User: What is the target, and where does the binder sit on it?

Expert: It is a helix-turn-helix transcriptional regulator from Actinomycetes, possibly just one domain of it. The site spans helices, strands and loops, mixing nonpolar side chains with positively charged ones. All structures and outcomes here are computed, so experiments might show something different.

User: The target sequence is: MVSLAAADVGHQGESHSADGYDGDDGDDGDDGDDWDGDLVPSSSGRTRRPEPDCPVEAALAAISGRWTTLLLRELMGGPRGFTELRALLPELSAKVLSDRLRALRERGLVAVERQRGFPVRTRWALTEAGRALRPLLIELYATGETLLRLASAAAPPPSGPPPVRRSPAG
The starting 64-residue minibinder is: NPLLDEYLDRGFAFFAAIEALIKNTTSKEKKAAYKRLLAASEEQFDKDQDDVMEEIERQARANQ
How do they meet?

Expert: In the model, the binder's first helix runs past target Ala94, Lys95, Arg102, Arg105 and Trp124. Its second lies against target Phe82, Thr83, Arg86, Val112, Arg114 and Thr122. Each trial mutates the binder and is compared with the parent sequence, the best design so far.

User: Does Phe15→Trp with Gln49→Ile impair binding?

Expert: No, predicted binding is left intact, and the parent sequence stays. On the first helix, Trp15 keeps the contacts with target Phe82 and Ala94 and adds Ser98, while binder Phe12 loses touch with Phe82. On the second, Ile49 meets target Val112 and Thr122, as glutamine does. Both may be tolerated, or their effects may cancel.

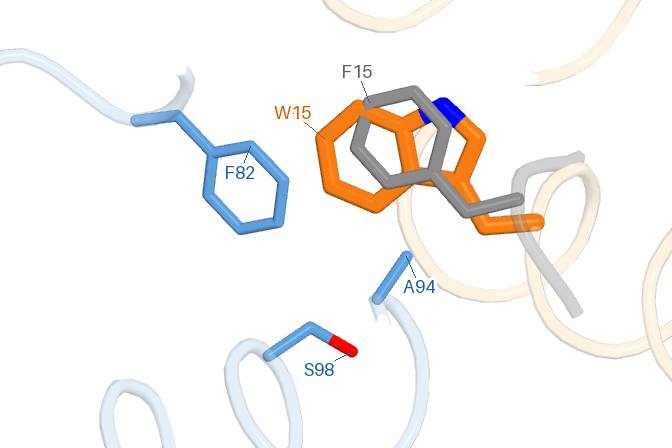
Phe15→Trp beside target Phe82, Ala94 and Ser98, with the old side chain gray, the new one orange and target residues blue. In every panel, a dashed line is a polar contact in that particular model; some don't hold up in repeat predictions, and the text doesn't count them.

User: Does the variant with Leu38→Tyr and Phe45→Val lose or gain affinity?

Expert: It is predicted to lose a great deal, and is dropped. In the parent sequence's second helix, Leu38 grazes target Arg86 and Ala94, and Phe45 rests against target Phe82. The variant has no reliable placement, so its contacts are unknown. Valine may be too small to replace the ring, though tyrosine could also be responsible.

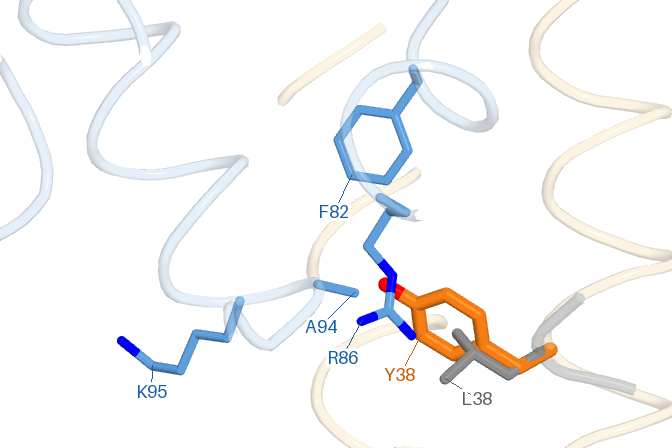
Leu38→Tyr, overlaid on the parent sequence's pose, with target Phe82, Arg86, Ala94 and Lys95.

User: If we swap in Leu4→Val, Phe45→Ile and Glu54→Asp, does the binder hold on any differently?

Expert: Yes, its predicted hold is far weaker, so none is kept. Leu4 normally touches target Val112, Phe45 meets target Phe82, and Glu54 only brushes target Arg114. The model cannot place this variant with confidence. All three side chains shrink, and valine and isoleucine suit helices less well than leucine, so packing or helix stability could suffer.

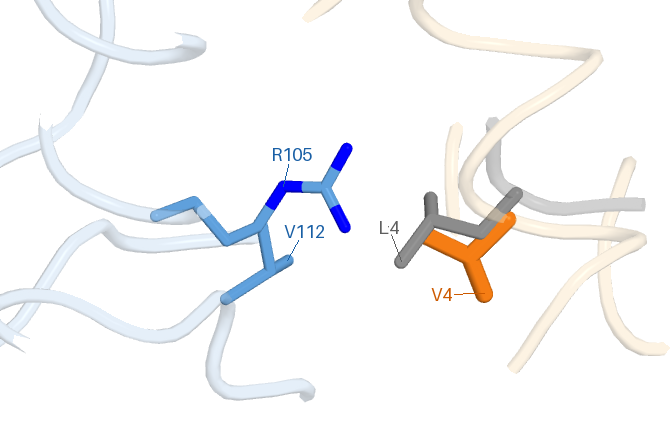
Leu4→Val near target Arg105 and Val112.

User: Is the variant with Asn1→Ala and Ala16→Lys a tighter or a looser binder?

Expert: Neither; predicted affinity about matches the parent sequence, which stays. Position 1, at the binder's tip, hardly reaches target Arg105 either way. Lys16 lies against target Lys95 just as alanine does. Its flexible side chain may let the two positive charges stay apart.

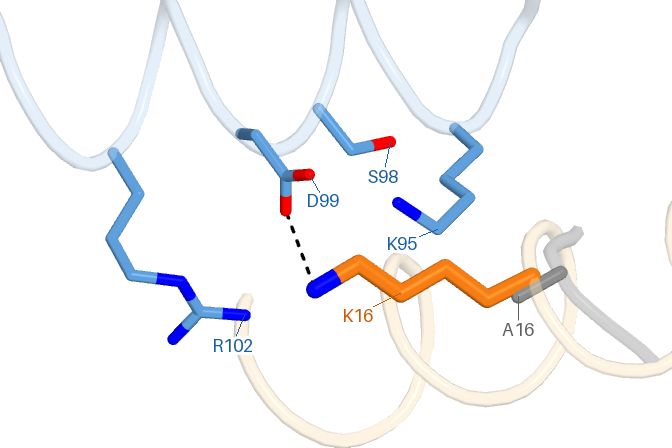
Ala16→Lys with target Lys95, Ser98, Asp99 and Arg102.

User: Might Leu8→Met with Phe15→Ser be expected to bind more poorly?

Expert: Yes, much poorer binding is expected, and the pair is discarded. In the parent sequence, Leu8 nestles against target Arg105 and Trp124, and Phe15 covers target Phe82 and Ala94. No dependable pose emerges for the variant. Replacing a large ring with a small polar group seems the likelier cause, but methionine is not tested separately.

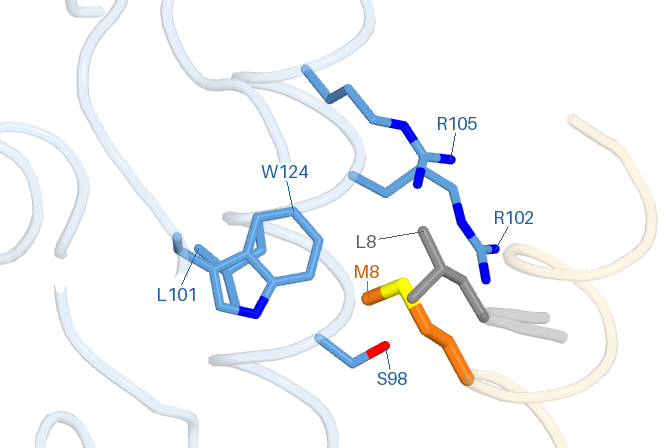
Leu8→Met among target Leu101, Arg102, Arg105 and Trp124.

User: Do Asp9→Ile, Glu43→Ser and Asp50→Phe together favour binding or disfavour it?

Expert: They strongly disfavour it in the prediction, and are not kept. Asp9 forms a salt bridge with target Arg102, Glu43 touches target Thr83, and Asp50 lies against target Arg121 while hydrogen bonding to the backbone and side chain of Thr122. The variant's position is uncertain, but isoleucine and phenylalanine side chains cannot make those polar bonds. Three acids also vanish opposite a positive surface.

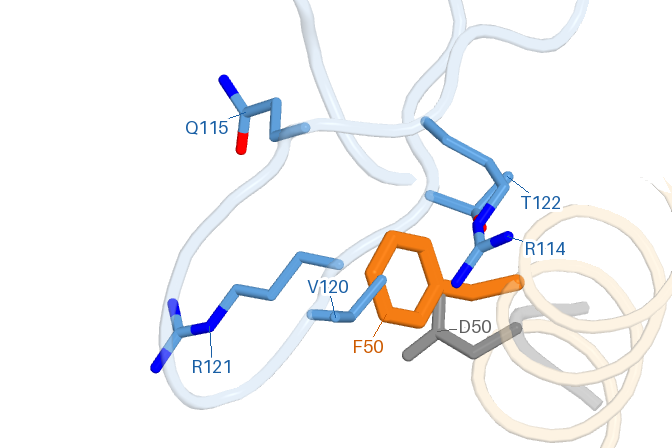
Asp50→Phe, superimposed on the parent sequence's pose, near target Arg114, Arg121 and Thr122.

User: Does Glu43→Ile by itself impair binding?

Expert: No, it improves predicted binding, and this becomes the parent sequence. Glu43, on the second helix, rests on target Thr83 without a salt bridge, while Ile43 only skims that residue. The contacts don't explain the gain, but this acid appears dispensable.

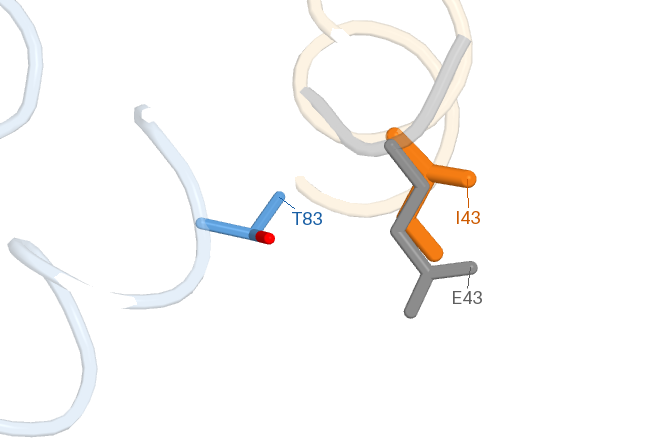
Glu43→Ile next to target Thr83.

User: Does the variant with Asp46→Ser and Glu57→Met lose or gain affinity?

Expert: It loses heavily in the prediction and is set aside. Asp46 sits against target Gly81 and Phe82, hydrogen bonding to the backbone of Phe82 and Thr83 and to the Thr83 side chain. Glu57 forms a salt bridge with target Arg114. The variant finds no trustworthy pose. Serine is probably too short to reproduce that network, and methionine has no charge to offer, so either could matter.

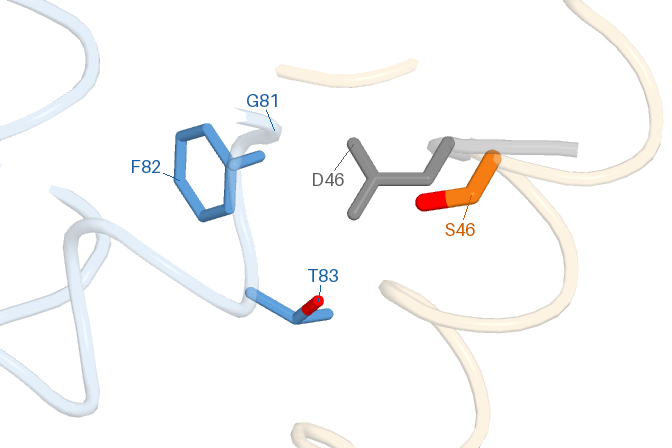
Asp46→Ser, laid over the parent sequence's pose, with target Gly81, Phe82 and Thr83.

User: If we swap in Phe14→Arg and Gln49→Leu, does the hold change?

Expert: Yes, it is predicted to hold on far better, and both mutations enter the parent sequence. Gln49 by now touches only target Thr122, whereas Leu49 also reaches Val112, a natural nonpolar partner. Position 14 makes no lasting target contact before or after. Leucine is the tempting explanation, but arginine could help indirectly, and the earlier variant with Ile49 makes the same contacts without a gain.

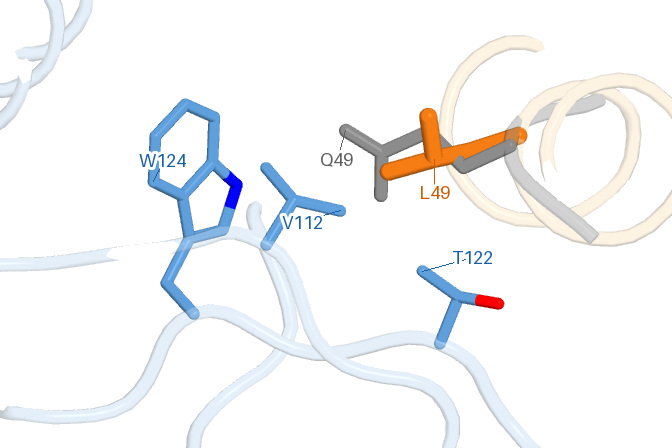
Gln49→Leu with target Val112, Thr122 and Trp124.

User: Is the variant with Leu8→Trp, Phe15→Asn and Glu42→Lys tighter or looser?

Expert: Far looser, by prediction, so the parent sequence stands. The model gives no convincing arrangement, but each mutation has a plausible cost. Tryptophan may crowd the space Leu8 fills by target Arg105 and Trp124. Asparagine removes the ring that covers target Phe82 and Ala94. Lysine puts a positive charge where Glu42 touches Phe82 and pairs with target Arg86.

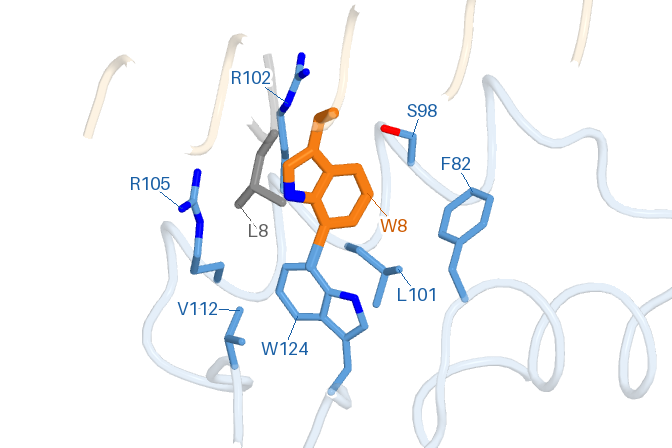
Leu8→Trp amid target Leu101, Arg102, Arg105 and Trp124.

User: Might Leu4→Arg with Phe45→Leu be expected to bind more poorly?

Expert: Yes, binding is expected to be far poorer, and neither is retained. Leu4 lies against target Arg105 and Val112. Arg4 keeps the Val112 contact but brings its charge close to Arg105, which probably repels it. Leu45 still touches target Phe82, though without an aromatic ring. All three replacements of Phe45 fare badly, but always alongside other mutations.

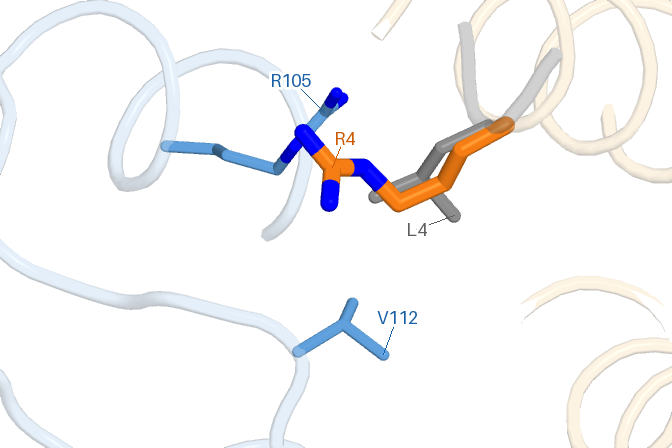
Leu4→Arg beside target Arg105 and Val112.

User: Do Tyr7→Phe, Asp9→Glu and Thr26→Lys favour binding or disfavour it?

Expert: They favour it in the prediction, and all three join the parent sequence. Glu9 preserves the salt bridge with target Arg102. Position 7 in the first helix and position 26 in a loop have no steady contact either way, and binder Phe12 loses its contact with target Phe82. Glutamate's longer reach or greater helix preference may help, but the contacts leave the cause open.

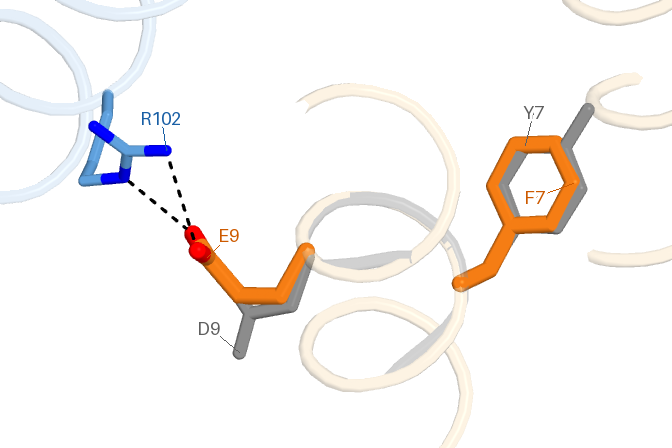
Asp9→Glu and Tyr7→Phe, with target Arg102.

User: Does Asp5→Glu with Asp46→Gly impair binding?

Expert: Yes, predicted binding is impaired, and the pair is rejected. Glu5 maintains the salt bridge with target Arg105, but Gly46 gives up all of aspartate's contacts with target Gly81, Phe82 and Thr83. Binder Leu4 also slips off target Val112. The missing hydrogen bonds are the likeliest cause, consistent with the Ser46 variant, and glycine may loosen the helix too.

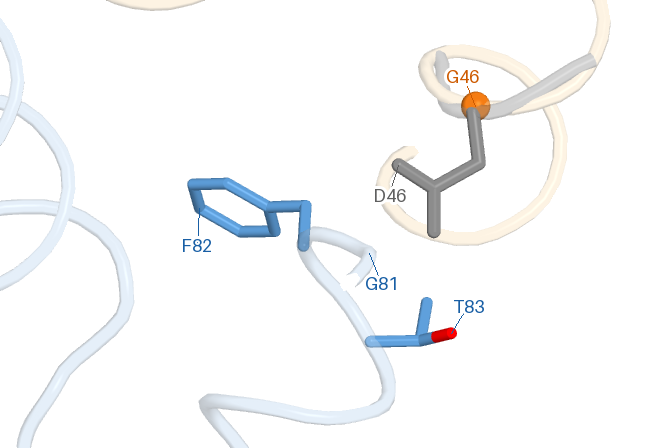
Asp46→Gly opposite target Gly81, Phe82 and Thr83.

User: Does the Ala16→Val variant lose or gain affinity?

Expert: Neither, as far as the prediction shows, so alanine stays. Valine touches target Lys95 just as alanine does, and binder Phe12 regains contact with target Phe82. Together with the lysine variant, this suggests that position 16 has room to spare but gains little from filling it.

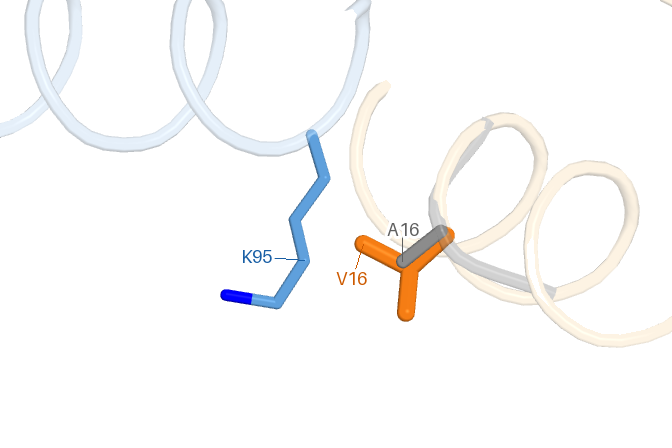
Ala16→Val against target Lys95.

User: If we swap in Leu38→Tyr and Glu42→Asp, does the binder hold on differently?

Expert: Yes, it loses much of its predicted hold, and the variant is dropped. Tyr38 keeps leucine's contact with target Ala94 and adds hydrogen bonds to the backbone of Ala94 and Lys95. Asp42 still pairs with target Arg86 but no longer touches Phe82. Binder Leu8 picks up target Arg102, while binder Phe12 leaves Ser98, Arg102 and Trp124 for Lys95 and Asp99. The first helix seems to shift, perhaps costing more than the new bonds repay.

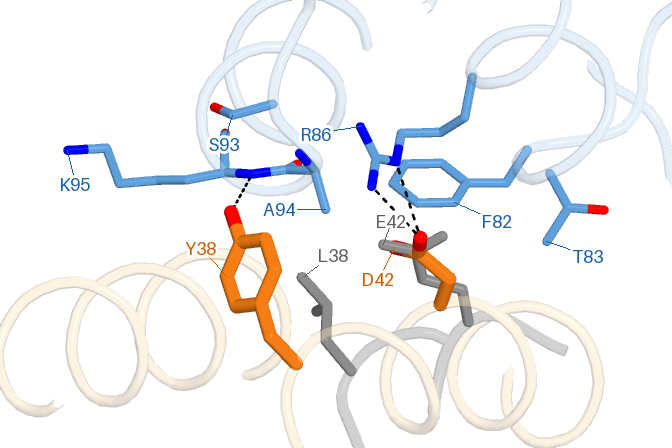
Glu42→Asp and Leu38→Tyr with target Phe82, Arg86, Ala94 and Lys95.

User: Is the variant with Asp5→Tyr and Phe15→Arg tighter or looser?

Expert: Much looser, the prediction says, and it is not adopted. It has no well-defined pose. Tyrosine cannot form the salt bridge that Asp5 makes with target Arg105. Arginine replaces the ring against target Phe82 and Ala94 with a positive charge, which probably suits that nonpolar patch poorly.

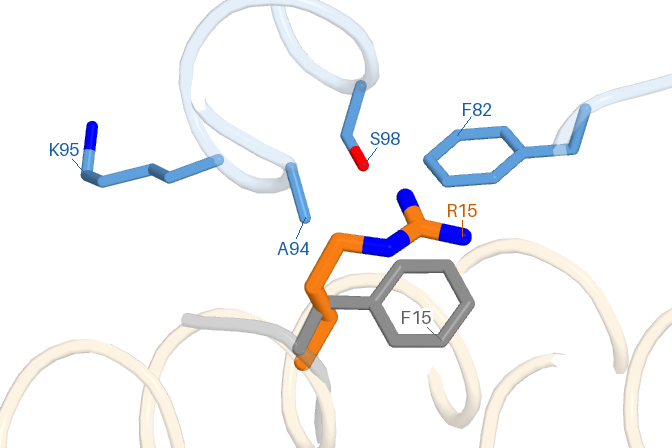
Phe15→Arg, placed on the parent sequence's pose, with target Phe82, Ala94, Lys95 and Ser98.

User: Which design is best overall?

Expert: The one carrying Tyr7→Phe, Asp9→Glu, Phe14→Arg, Thr26→Lys, Glu43→Ile and Gln49→Leu. It is predicted to bind far better than the start, with a confidently modelled interface.

Its sequence is: NPLLDEFLERGFARFAAIEALIKNTKSKEKKAAYKRLLAASEIQFDKDLDDVMEEIERQARANQ

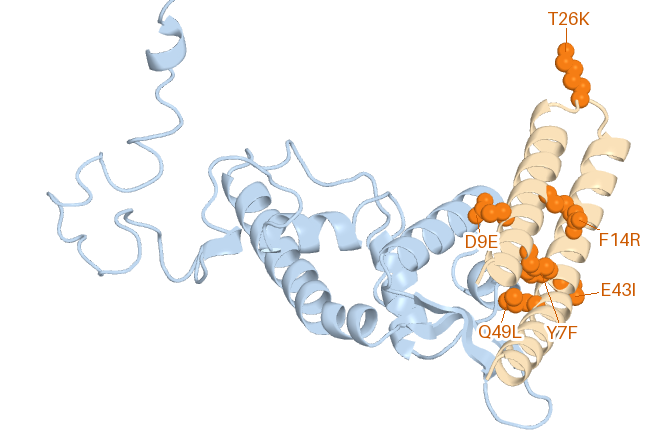
The whole final complex, with the target pale blue, the binder pale orange and side chains that differ from the start as orange spheres.

User: What does this target want from a binder?

Expert: The predictions favour nonpolar packing flanked by acids, though most evidence comes from combined mutations. They favour aromatic rings at binder positions 15 and 45 against target Phe82, and leucines at 4, 8 and 49 along target Arg105, Trp124 and Val112. Isoleucine beats glutamate at 43, and 16 is permissive. Binder Phe12 and Glu19 also contact the target, but are never varied.

The favoured designs keep binder Asp46 and Asp50 hydrogen bonded to the target at Phe82, Thr83 and Thr122. Acids at binder positions 5, 9, 42 and 57 pair with target Arg105, Arg102, Arg86 and Arg114, respectively. The predictions argue against removing these acids, shrinking the rings, putting tyrosine at 38, or adding positive charge at 4, 15 or 42.